A binder for this site on a Burkholderiales cell division protein has a mixed surface to satisfy. An exposed strand edge offers backbone hydrogen bonds, while next to it, greasy and aromatic side chains lie among charged ones. The problem is to cover the former without stranding the latter away from water. All structures and outcomes here are computed, and none has been measured.

The target: MSAFGISSATAHAAIHPLLWRGSQLARANRPGLETGHPDLSRHLPGGGWPLGSLTELLLAQPGLGEMRLLLPALRQLPARRSIVLLHPPHAPCAQAWLAHRFPASQLLWIDPSQAADALWAAERILQHGSCGALLYWSARPPASALRRLHLAAQAGDTAFFMFRHADAARASSPSPLRLLLRPAGDHLSVTILKRRGPHHETPLLLPLAPPAPAFGSGQPSSEPRHAFVDQRLPDAAQPRRPEPALAG

The starting 71-residue minibinder: EREIRLDAGFELLLELIEEFRDAASDDDHPSDDSRFKFRYRFGDTLYIFDIDRVDGDVTVREERIRFDEDE

Here is the predicted structure of the unmutated complex.
Amino acid sequence: MSAFGISSATAHAAIHPLLWRGSQLARANRPGLETGHPDLSRHLPGGGWPLGSLTELLLAQPGLGEMRLLLPALRQLPARRSIVLLHPPHAPCAQAWLAHRFPASQLLWIDPSQAADALWAAERILQHGSCGALLYWSARPPASALRRLHLAAQAGDTAFFMFRHADAARASSPSPLRLLLRPAGDHLSVTILKRRGPHHETPLLLPLAPPAPAFGSGQPSSEPRHAFVDQRLPDAAQPRRPEPALAG
Amino acid sequence: EREIRLDAGFELLLELIEEFRDAASDDDHPSDDSRFKFRYRFGDTLYIFDIDRVDGDVTVREERIRFDEDE
């Protein structure tokens, strides 16, 4: 998993910038994940959400229907490819909402304490390439981070969505696709700020009839284990790993 | 229970934990006073891995929360 591909892609780009890896050229000309929204698909260069590149979704606040916007695409992912939620906002709707709509083992929730740690994790996840989608909430990422993540995404075919604050609409970005999302009653207003091809500033109104789920924090019953095992992760053996007990 | 292979999500989680533990302090290092919380759900159990980095030392704690989705 580790070293192959990255150094080769870098060397290839240095020799022939217009002749990157064939998979990158194919991505530029192939459909991505179907959006399930015909008006949106008509305005996307590949006819769907891109794979292997950074897609920015800009919004002033979470909970506008952005999960419902993505749901048709996420449902197309094979069940064996995870959907990773990285640094989601404290509001619980995204993870709970998805947990009721996808196999439980398909979802991986990662909540770092600091933005820099989330950036580190995002890059590793994209380089690993096994997940089907990465949903990364990053309000104000540094500009260098955007370049690194976009490059890391090219190592695989992950559907990579970054949720940024709407104030980033005026900032430059290496992302080939940037959408501004606004509420519009029972619709979602989508403005394409950046895409390959002709400029298009007219907002699209997408019907998202069902509202976002109002998850009231499913209070899990828990078996506390605050009887501390202050231990570091073991190096080799894994028989003591917290495996799910499938004894039932 | 035999050698049960969890899906790629759990394998990814374990790899991130190891890389976080091994990360050097000099460039792409996570912060010295940082915490990752990983949540992974298998069946009716939510596994929470709380990974702290304090003074360069990494501690991993596991918590299991069972819950009933048949609300």

The binder's first strand pairs with the target strand around W109 and D111, and its first helix lies against the target helix bearing W120, R124 and H128. Below, edited residues are the binder's, and the partners they touch are the target's.

## Candidate 1: L16M and S34T

Helix residue L16 rests against R124 and I125, while loop residue S34 grazes S113, Q114 and D117. Predicted affinity after these edits stands level with that of the start, which remains the current lead. M16 reaches I110, A121 and I125, and T34 hydrogen-bonds to D117. The binder's S31 loses its bond to Q114, so gains and losses may cancel.

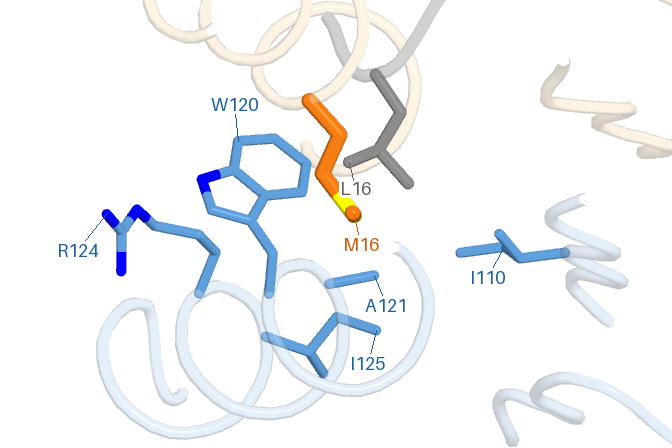
L16M near target I110, W120, A121, R124 and I125, with the old side chain gray, the new one orange and the target blue. Only one of the repeated predictions is pictured each time, with dashes for its possible hydrogen bonds; the description keeps to bonds found in a majority of the models.

## Candidate 2: A8P

A8, early in the first helix, brushes R80 and S130. The computed outcome is a gain in binding, and A8P is carried forward. P8 settles against R80. Proline is often comfortable at the start of a helix, and here it may add both rigidity and surface contact.

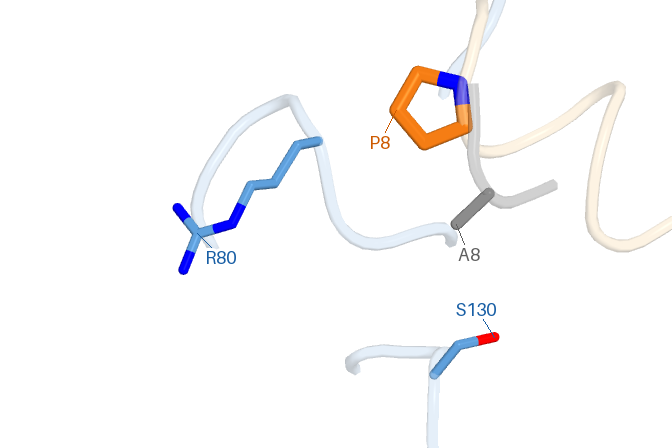
A8P beside target R80 and S130.

## Candidate 3: F38Y and E71Q

F38, on the first strand, leans on I110, and terminal E71 has no stable partner. With these edits, the binder is predicted to grip far worse, and both are dropped. No reliable bound structure emerges. Burying a tyrosine hydroxyl against a greasy patch is a plausible cause, though the edits are not separated.

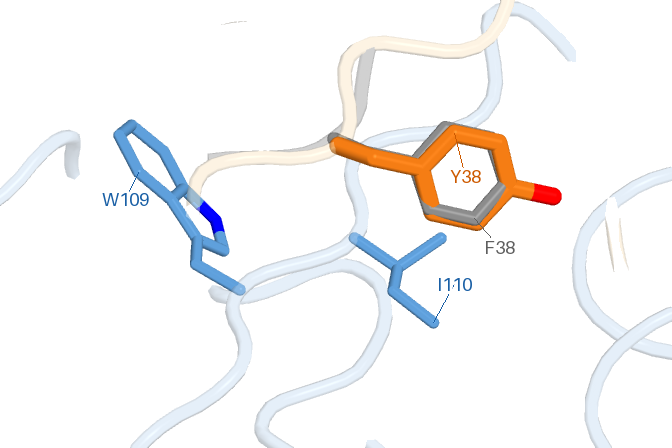
F38Y overlaid on the earlier pose, near target W109 and I110.

## Candidate 4: E15D

E15, on the helix, touches H128 and hydrogen-bonds to it. E15D is likely an improvement, and it joins the current lead. D15 keeps both interactions, and the binder's R39 picks up F228 as the complex resettles. The shorter acid may hold the histidine with less flexibility to give up.

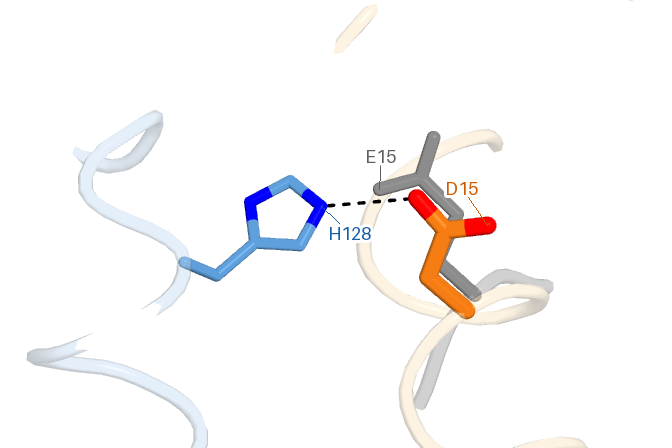
E15D facing target H128.

## Candidate 5: L16F and S31N

L16 still touches R124 and I125, and loop residue S31 hydrogen-bonds to Q114 and D117. The pair's predicted affinity class is improved, so both edits stay. F16 lies against W120 and A121, while N31 only skims Q114. Elsewhere, the binder's F38 gains L108 and its D7 bonds to S105, though other contacts lapse. An aromatic ring beside tryptophan is an appealing explanation, but neither edit can claim sole credit.

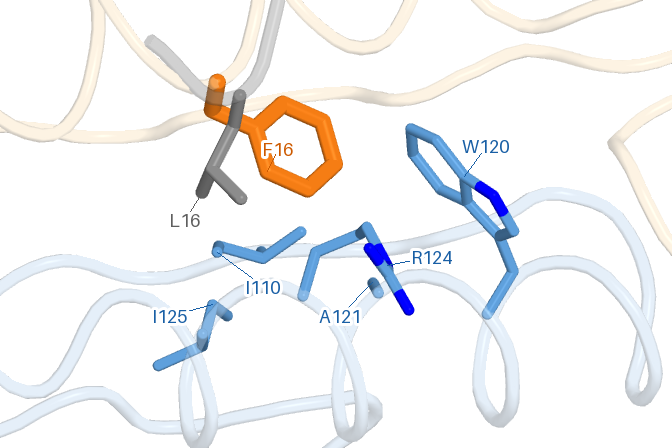
L16F among target I110, W120, A121, R124 and I125.

## Candidate 6: E19Q and R66F

Helix residue E19 lightly touches W120 and R124, and R66, on the third strand, grazes L233. Modelled affinity ends up even with the current lead's, and neither edit is kept. Q19 sits against W120 and R124, and F66 finds R225. The binder's D15 loses its hydrogen bond to H128, perhaps offsetting these additions.

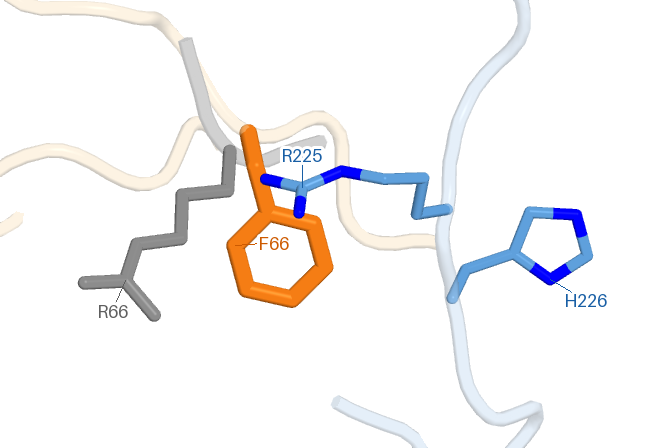
R66F near target R225 and H226, with the old binder overlaid on the new pose.

## Candidate 7: D15N and R39M

D15 hydrogen-bonds to H128. Strand residue R39 pairs its backbone with W109, lies along that residue and forms a salt bridge with D111. The predicted outcome is no real change in binding, so the current lead stands. N15 touches H128 without the bond, while M39 keeps W109 and adds P92. Nonpolar contact may compensate for the lost polar interactions.

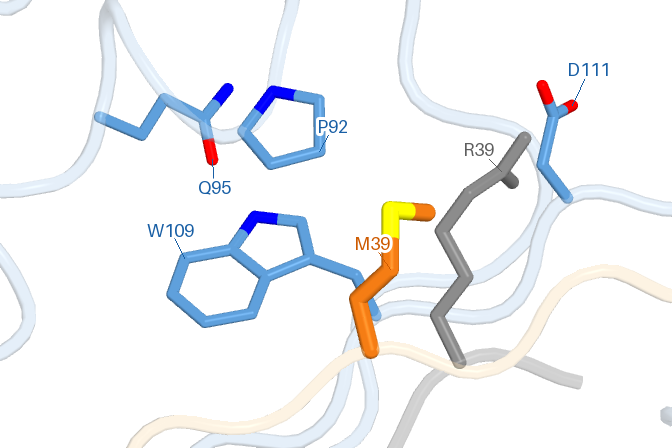
R39M near target P92, Q95, W109 and D111.

## Candidate 8: R41V

R41, further along the first strand, touches A104 and makes a backbone hydrogen bond with S105. With R41V, the binder is expected to grip about the same, and the edit is set aside. V41 keeps A104 but loses the backbone bond, suggesting that this end of the pairing contributes little.

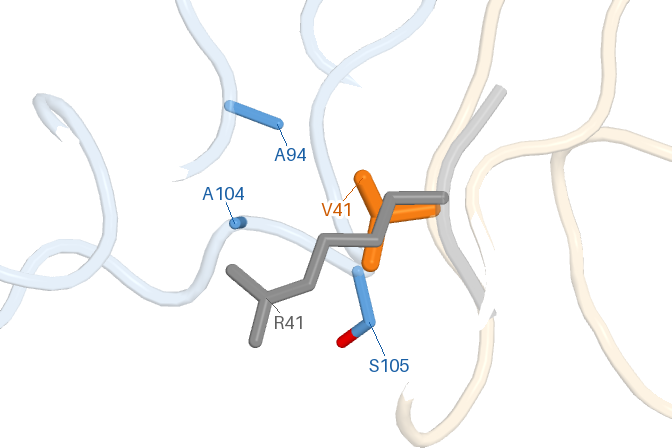
R41V near target A94, A104 and S105, with the old binder overlaid on the new pose.

## Candidate 9: L12R and R35Q

Helix residue L12 nestles against L108 and H128, and loop residue R35 touches and hydrogen-bonds to S113. The pair is likely a major setback and is discarded. Q35 preserves the hydrogen bonds, but R12 leaves its partners for the backbone of R80, and the binder's D15 loses its bond to H128. Replacing a well-seated leucine with a charge is the more probable culprit.

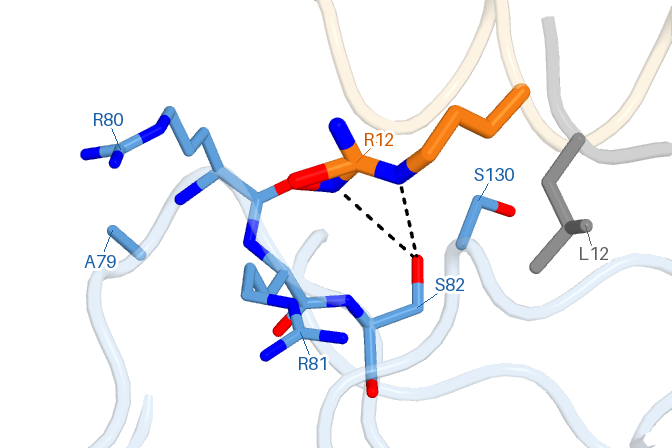
L12R near target A79, R80, R81, S82 and S130, with the old binder overlaid on the new pose.

## Candidate 10: F20Y and G43P

F20, on the helix, rests on W120, and loop residue G43 brushes A104. The predicted affinity class is severely compromised, and neither edit survives. Y20 still meets W120, while P43 has no lasting partner. The binder's F36 loses W120 and its F38 loses L108. Either the added hydroxyl or a loop stiffened by proline could be disturbing these aromatic contacts.

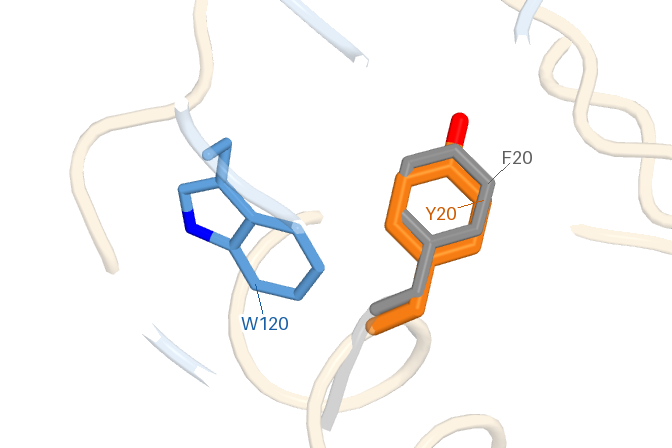
F20Y against target W120.

## Candidate 11: K37R and R66T

Strand residue K37 pairs its backbone with D111, and R66 skims L233. Computed affinity stands level with that of the current lead, which is retained. R37 makes the same backbone bond, and T66 makes no consistent contact. A main-chain interaction would be expected to tolerate one long, basic side chain in place of another.

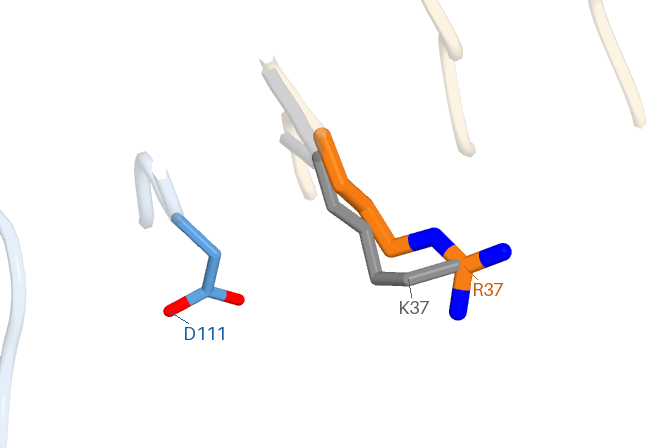
K37R beside target D111.

## Candidate 12: Y40F and E69G

Y40, on the first strand, touches S105 and L108, while E69, in the tail, has no regular partner. The modelled outcome is essentially unchanged binding, and the pair is not adopted. F40 keeps L108 but gives up S105, and G69 just reaches F215. The tyrosine hydroxyl appears dispensable.

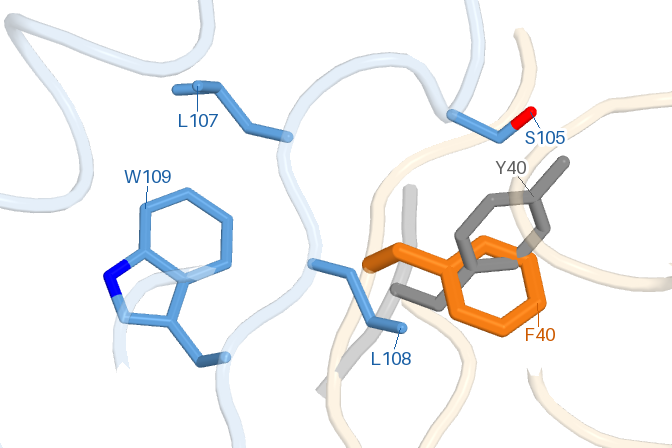
Y40F near target S105, L107, L108 and W109, with the old binder overlaid on the new pose.

## Candidate 13: G9P and Y40F

G9, early in the helix, grazes S82, S105 and L108, and Y40 touches the latter two. With these edits, the binder is predicted to grip better, and both enter the current lead. F40 again keeps L108, and P9 only brushes S82 and S105, so contacts do not explain the gain. Since Y40F brought no benefit alongside E69G, stiffening of the helix start by P9 is a reasonable, unproven guess.

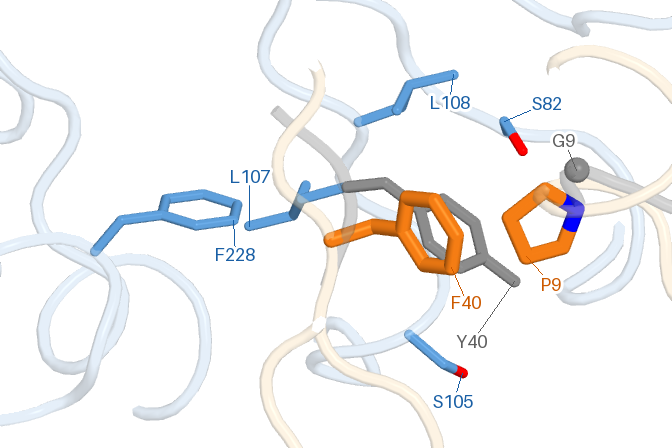
Y40F and G9P near target S82, S105, L107, L108 and F228.

## Candidate 14: F38W and R64Y

F38 now covers L108 and I110, and R64, on the third strand, lightly meets R241 and P244. These edits are likely a large setback, and both are rejected. The complex cannot be modelled with confidence. Tyrosine and tryptophan are both larger than phenylalanine and both carry a polar group, so position 38 may be a snug, nonpolar spot, although neither is tried alone.

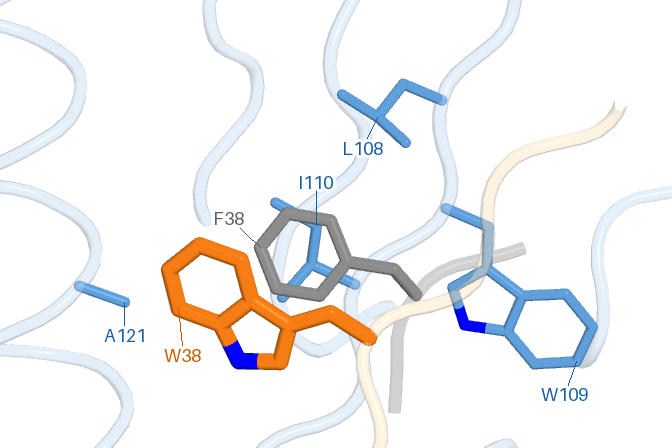
F38W overlaid on the earlier pose, near target L108, W109, I110 and A121.

## Candidate 15: D22P

D22, late in the first helix, has no sustained contact with the target. Predicted affinity class for D22P is badly compromised, and the edit is dropped. P22 makes no steady contact either, but the binder's H29 loses A116 and D117, and its D33 loses a bond to S113. This far into a helix, proline probably breaks backbone hydrogen bonding and displaces the following loop.

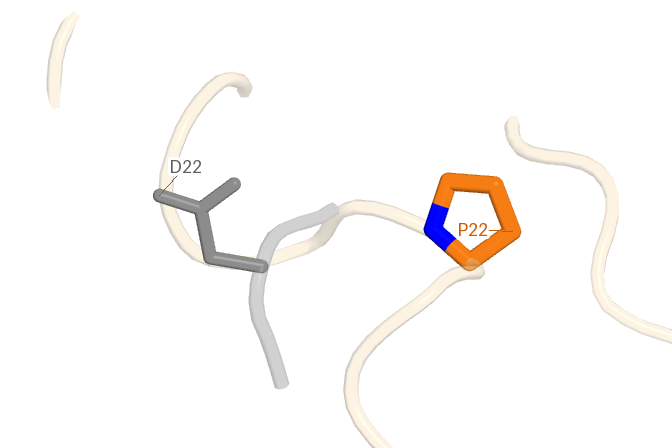
D22P, with the old binder overlaid on the new pose and no target residue close enough to draw.

## What the target wants

The best design is candidate 13, which carries A8P, G9P, E15D, L16F, S31N and Y40F. It is predicted to bind far better than the start, with a confidently modelled interface.

Its sequence: EREIRLDPPFELLLDFIEEFRDAASDDDHPNDDSRFKFRFRFGDTLYIFDIDRVDGDVTVREERIRFDEDE

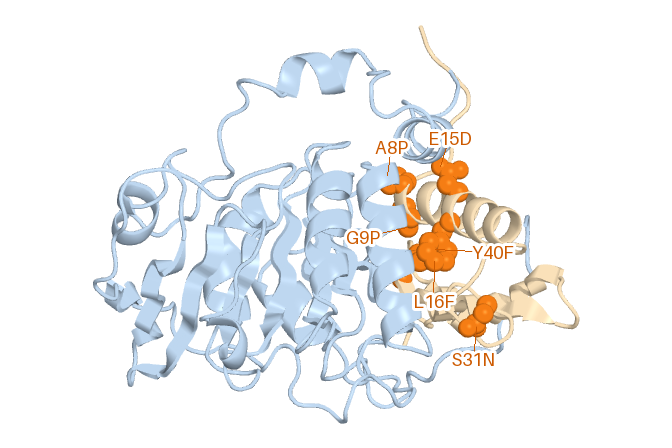
The final complex, with the target pale blue, the binder pale orange and side chains that differ from the start as orange spheres.

The predictions favor a backbone zipper flanked by nonpolar side chains. Binder residues 35, 37 and 39 pair with target S113, D111 and W109, and the side chains at 37, 39 and 41 have some freedom. Binder F16, F20, P30 and F36 surround the target's W120, while L12, F38 and F40 cover its L108, with F38 also on I110. Around this core, the binder offers a short acid at 15 for H128, E19 for R124, and polar loop residues H29 and S34 for D117.

The models also favor proline at the helix start, at 8 and possibly 9, but strongly disfavor it at 22. Other edits to avoid, on the weaker evidence of paired changes, are a charge at 12, a larger or more polar ring at 38, and the combination of tyrosine at 20 with proline at 43.